Researcher: The target is a Caulobacter RelE/ParE family toxin from a type II toxin-antitoxin system: MQRRPRGFFKSSARPDPSTVPPRFVTTAKAEADLRDIFRQVVSDNGLSAASSVLRRLEAALPNLAAFPHLGRATRRGARVHSVKPWIIVYRPISGGVEVLRVLDGRRDLDALIGKKT

The starting binder is a nanobody: EVQLQESGGGLVQAGGSLRLSCAASGSSFSDNYMGWYRQAPGKQREVVAVISDGGSAMYVDSVKGRFTISRDNAKNTVYLQMNSLKPEDTAVYYCNVLNRYPYAPGEWGKGTLVTVSS

A model of the two together, with the target as the first chain:
Amino acid sequence: MQRRPRGFFKSSARPDPSTVPPRFVTTAKAEADLRDIFRQVVSDNGLSAASSVLRRLEAALPNLAAFPHLGRATRRGARVHSVKPWIIVYRPISGGVEVLRVLDGRRDLDALIGKKT
Amino acid sequence: EVQLQESGGGLVQAGGSLRLSCAASGSSFSDNYMGWYRQAPGKQREVVAVISDGGSAMYVDSVKGRFTISRDNAKNTVYLQMNSLKPEDTAVYYCNVLNRYPYAPGEWGKGTLVTVSS
């Protein structure tokens, strides 16, 4: 797999909508999920491990913003992308993605995202 | 937008102490987790300590018992008290906000240099 960061590095004198890098935004729920993950990993494995987990999750976001359909579709409008053991639940938006949730992939995703039981 | 200014670095002999300060400007300081990070020459920036919005401190093993992170929400300031300094602690030290993702542009400050001589 070759990665070409087309949207990350283009630039010169003045901004122009066609050269604006893809962006990502997080919902309040996704931010709370990230804080919960951080605290749990600190408790289980220490601060350095928790920082590494956040760095890995953060590193995935530019790729999703550049290629919004990279993740697998699971519901109308929602897509998932794995950063094991975590699952980023997101949707494409104009110019990038919106991160909706970050969930533990070892738990039942259907129960967590409101799928019928 | 949060702007961060680190200060308090300097040259100190091994065994000495320094106190770093991080003044934050912008809204909602008291709602954010704050962290101290460091970058030694030729190495990646690494986390050193984090303090929660409620004041709970977390440390990497290499600094436990020697470093103390604290915050003063009235002054929008985070501190790192560094005792029993070792040459291995030599680095540029940065503070940053942990709670907001993705990071806003310009969240990293210029840092403050700590040099520990043997």

How does it sit?

Modeller: All structures and binding effects here are computed, not measured, and numbering is sequential along each chain. The binder's framework residues V47 and V60 lie around target L47. Its CDR2 residues V50 and M58 cover target F38 and L47. In CDR1, Y33 rests on target F38 and hydrogen-bonds to R39. In CDR3, L98 meets target F38 and L54, and Y103 meets target E58.

Researcher: Is the Y33K, Y59I, L98D, Y103L mutant worth synthesizing for tighter binding?

Modeller: No, it is predicted to bind far worse. No reliable pose emerges, but placing charges at binder positions 33 and 98, beside target F38, plausibly spoils a hydrophobic contact.

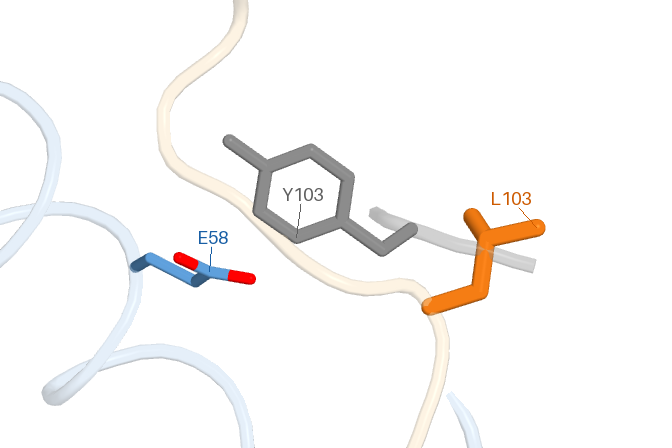
Y103L overlaid on the earlier pose near target E58, with the old side chain gray, the new orange and target residues blue. Throughout, dashed lines are the polar contacts of just the one model drawn; only those that persist from model to model count as bonds in the text.

Researcher: What is the expected outcome of Y33V, V50G, M58G and Y103F?

Modeller: Greatly diminished binding is expected, with no dependable placement. The glycines and valine presumably strip away much of the cover over target F38 and L47.

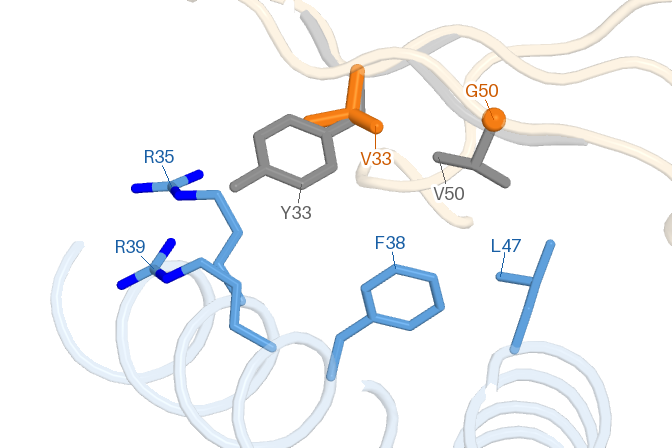
Y33V and V50G overlaid on the earlier pose, with target R35, F38, R39 and L47.

Researcher: After Y33N, V50G, L98M and N99E, does it bind more or less avidly?

Modeller: Much less avidly, by prediction. The pose is again uncertain, though three of the replaced side chains touch target F38 in the starting design, suggesting that patch matters.

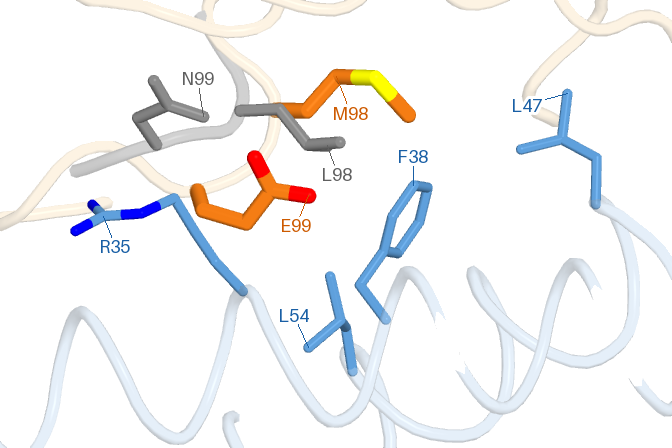
N99E and L98M overlaid on the earlier pose, with target R35, F38, L47 and L54.

Researcher: Does Y33W make it stickier?

Modeller: Yes, it is predicted to be stickier and becomes the current lead. Tryptophan gives up the hydrogen bond to target R39 but lies against R35, F38 and R39, and binder D53 gains a salt bridge to target R35. The broader ring probably suits the arginines' long side chains.

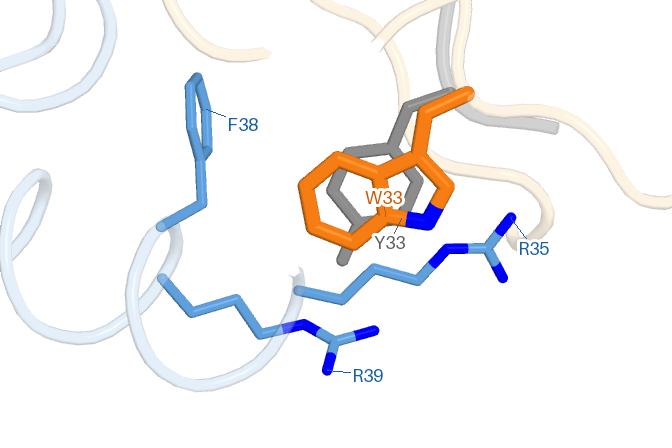
Y33W with target R35, F38 and R39.

Researcher: Suppose M58F and G106T are added. Is it a poorer binder?

Modeller: Yes, far poorer in the model. Methionine touches target F38, V42 and L47, whereas phenylalanine here reaches only V42, and binder position 106 has no stable contact either way. The binder moves, and its D31 and W33 lose their hold on target R35. Neither change can be blamed alone.

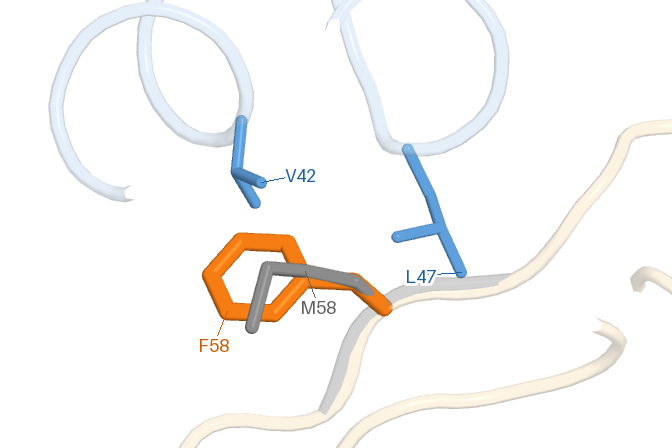
M58F with target V42 and L47, the old binder overlaid on the new pose.

Researcher: Is the S52T, Y59F, R100L, G106T mutant worth making?

Modeller: Yes, predicted binding improves, so all four join W33 in the current lead. In an adjusted pose, binder L100 settles against target L34, where arginine has no lasting partner. Binder T52 now grazes target R39, position 59 still grazes target L47, and T106 stays free. The leucine pairing is a plausible cause, though it isn't isolated.

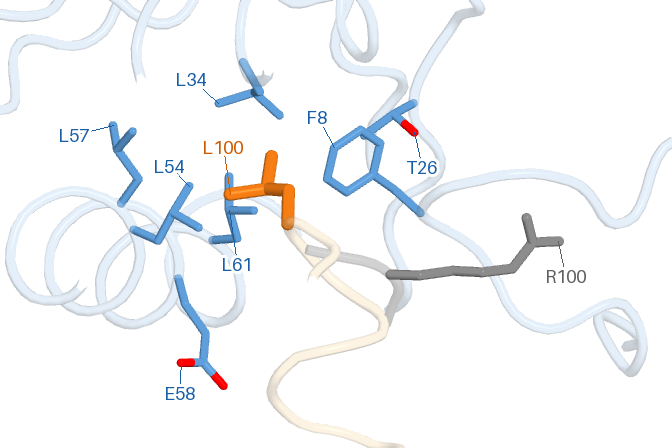
R100L with target L34 and surrounding residues, the old binder overlaid on the new pose.

Researcher: What should I expect from Y103F?

Modeller: Essentially unchanged predicted binding, so the tyrosine stays. It has no persistent contact in the current lead, and phenylalanine only brushes target F24 as the pose moves. The hydroxyl seems to matter little.

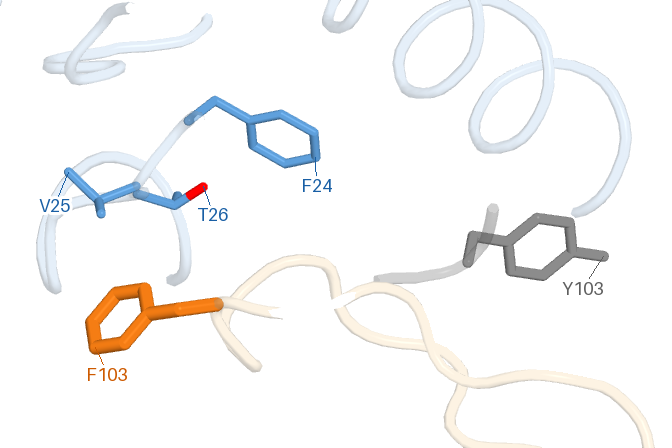
Y103F with target F24, V25 and T26, the old binder overlaid on the new pose.

Researcher: After W33F, is binding more or less avid?

Modeller: Less avid, as modelled. The pose changes, and the smaller ring keeps target R35 and F38 but loses R39. Tryptophan's extra surface apparently helps.

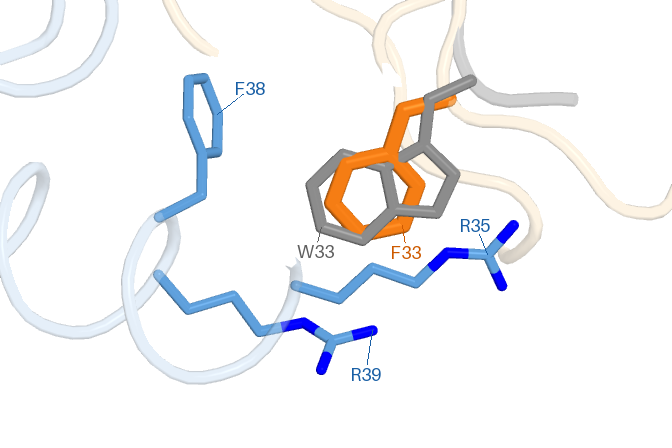
W33F with target R35, F38 and R39.

Researcher: Do T52W and L100F make it stickier?

Modeller: No, it is computed to be less sticky. Binder W52 gains target R35 and F38, and F100 extends beyond target L34 to F24, T26, L57, E58 and L61. But binder W33 slides off target F38 and R39 onto L34 and L54. The added bulk may displace more useful contacts than it creates.

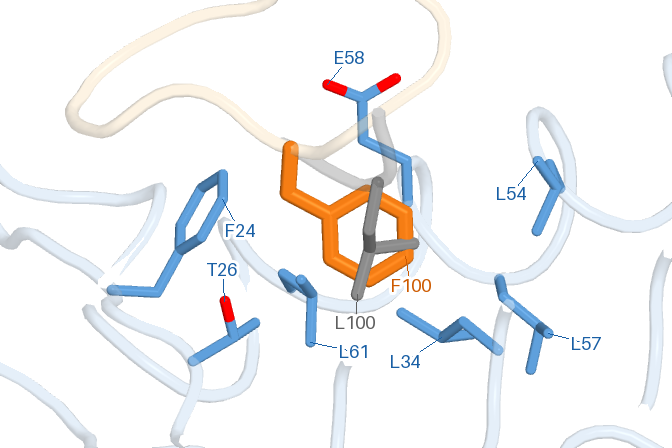
L100F with target F24, T26, L34, L54, L57, E58 and L61.

Researcher: Suppose only T52Y is present. Is binding poorer?

Modeller: Yes, predicted binding is poorer. Where threonine skims target R39, tyrosine presses on F38 and R39, and the repositioned binder's M58 loses target F38. A large ring here seems to compete with its neighbours.

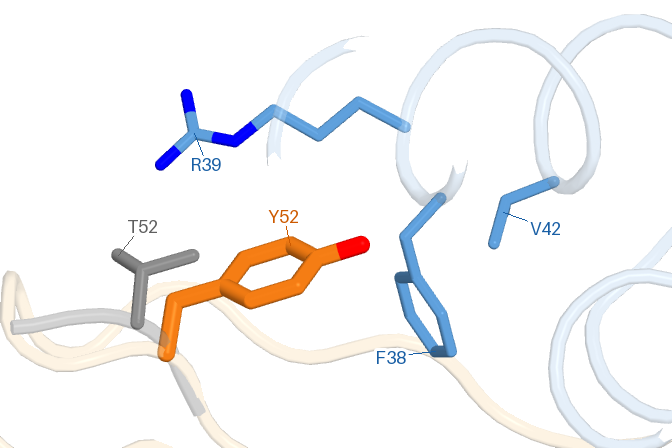
T52Y with target F38, R39 and V42.

Researcher: Is D53Y with L98F, A104K and P105E worth synthesizing?

Modeller: No, it is expected to bind far worse. Binder Y53 trades the salt bridge with target R35 for a hydrogen bond, F98 keeps leucine's partners, and positions 104 and 105 remain unengaged. The pose moves, and binder D31 loses its backbone bond to target R35. A looser hold on that arginine may contribute.

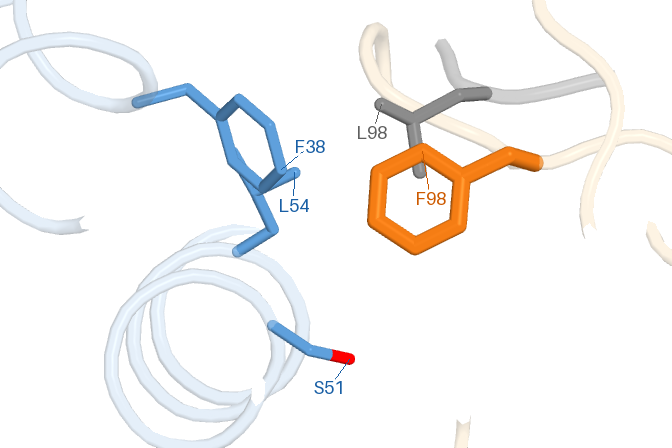
L98F with target F38, S51 and L54.

Researcher: What is the expected outcome of Y101H and A104L?

Modeller: Binding is predicted to stay about the same, so neither is kept. In a shifted pose, binder H101 touches and hydrogen-bonds to target E31, which tyrosine does not, while position 104 still finds no partner. The new contact brings no evident benefit.

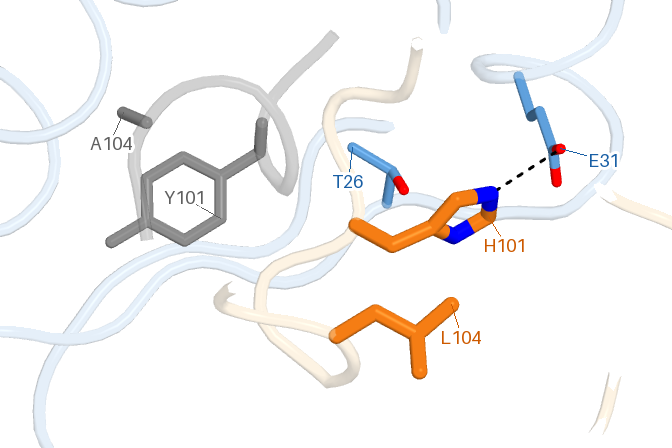
Y101H and A104L with target T26 and E31, the old binder overlaid on the new pose.

Researcher: After D31I and P105K, does it bind more or less avidly?

Modeller: More avidly, by prediction, making this the current lead. The pose adjusts, but binder position 31 keeps its hydrogen bond to target R35, which uses the backbone. Binder K105 forms a salt bridge with target E58, where proline makes no regular contact. That pairing may explain the gain, though the changes come together.

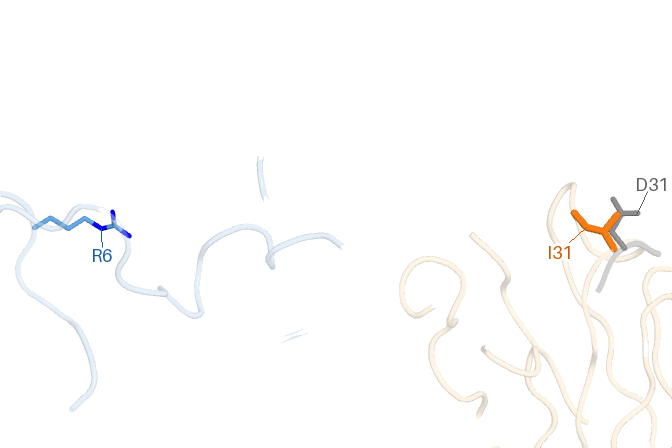
D31I with target R6.

Researcher: Does N32Y make it stickier?

Modeller: No, about equally sticky in the model, so the current lead stands. Asparagine's faint contact with target R35 disappears. As the binder shifts, its N99 gains a hydrogen bond to target E58, while its D53 and Y101 lose their contacts with target R35 and T26. These may cancel out.

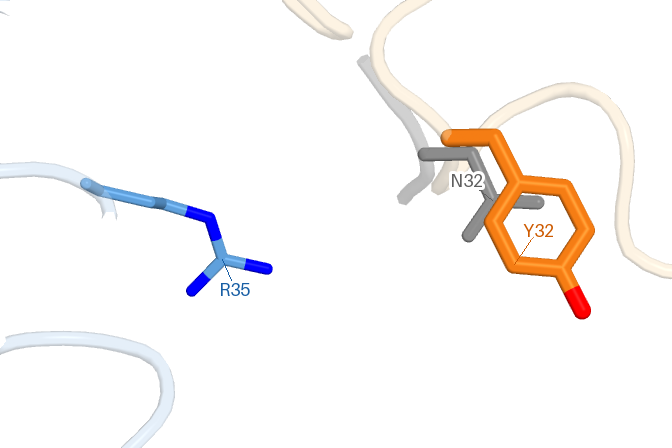
N32Y with target R35.

Researcher: Suppose N32Y, M58F, N99V and A104L come together. Is it a poorer binder?

Modeller: No, it is predicted to be a better one, and all four enter the current lead. Unlike alanine, binder L104 nestles among target L34, L57, E58 and L61. Binder F58 keeps methionine's partners, while Y32 and V99 give up marginal contacts. In the new pose, binder L100 gains a backbone bond to target T26, though some contacts with target R35, F38 and R39 go.

Burying L104 probably helps. Yet A104L, N32Y and M58F each appear earlier in mutants that bring no gain, so their value seems to depend on neighbours and pose.

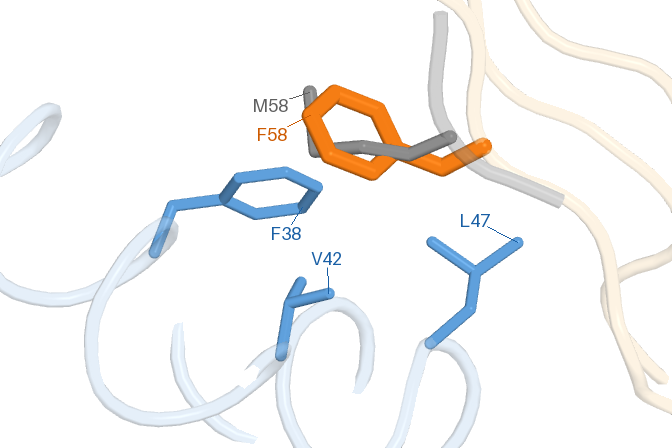
M58F with target F38, V42 and L47.

Researcher: Is the L100S, Y101G mutant worth making?

Modeller: No, predicted binding is far worse. Serine loses leucine's contacts with target T26 and L34. Glycine leaves only a backbone bond to target E31, where tyrosine spreads over T26, T27, A28 and E31. The binder shifts, and its L104 leaves target L34 and L57, suggesting that the two larger side chains together brace CDR3.

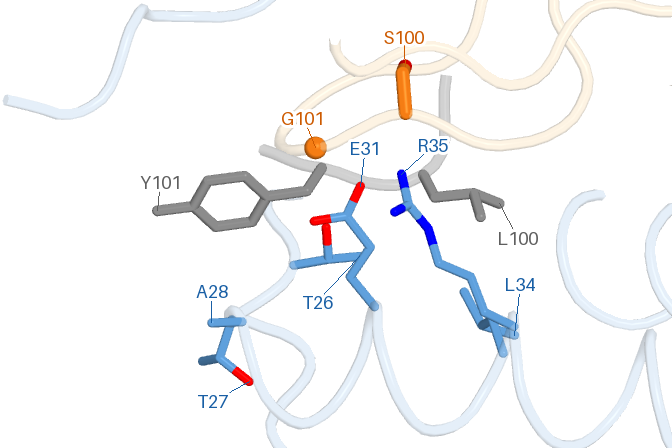
Y101G and L100S with target T26, T27, A28, E31, L34 and R35.

Researcher: Which design is best overall?

Modeller: The one carrying D31I, N32Y, Y33W, S52T, M58F, Y59F, N99V, R100L, A104L, P105K and G106T. Its interface is confidently modelled, and its predicted binding is far better than the starting design's: EVQLQESGGGLVQAGGSLRLSCAASGSSFSIYWMGWYRQAPGKQREVVAVITDGGSAFFVDSVKGRFTISRDNAKNTVYLQMNSLKPEDTAVYYCNVLVLYPYLKTEWGKGTLVTVSS

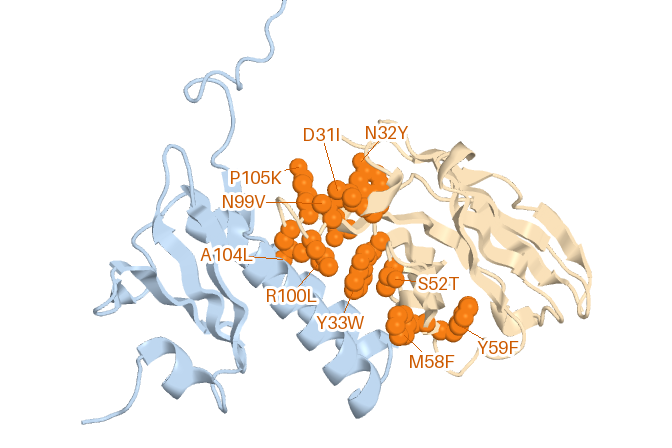
The final complex, with the target pale blue, the binder pale orange and side chains differing from the start as orange spheres.

Researcher: What does this target want from a binder?

Modeller: The predictions favor hydrophobic cover over its helices, with polar bonds alongside. Binder position 33 prefers tryptophan against target R35 and F38, with binder D53 pairing with that arginine. Binder valines 47, 50 and 60 surround target L47, joined by methionine or, in a suitable context, phenylalanine at 58.

In CDR3, they favor leucines at 100 and 104 on the patch formed by target L34, L57 and L61, and a ring at 101 near target T26 and E31. The backbone of binder residues 100, 102 and 103 bonds to target T26, and binder T106 bonds to target E58.

They disfavor large aromatics at binder position 52, combinations that shrink or charge the side chains covering target F38, and trimming binder positions 100 and 101 together.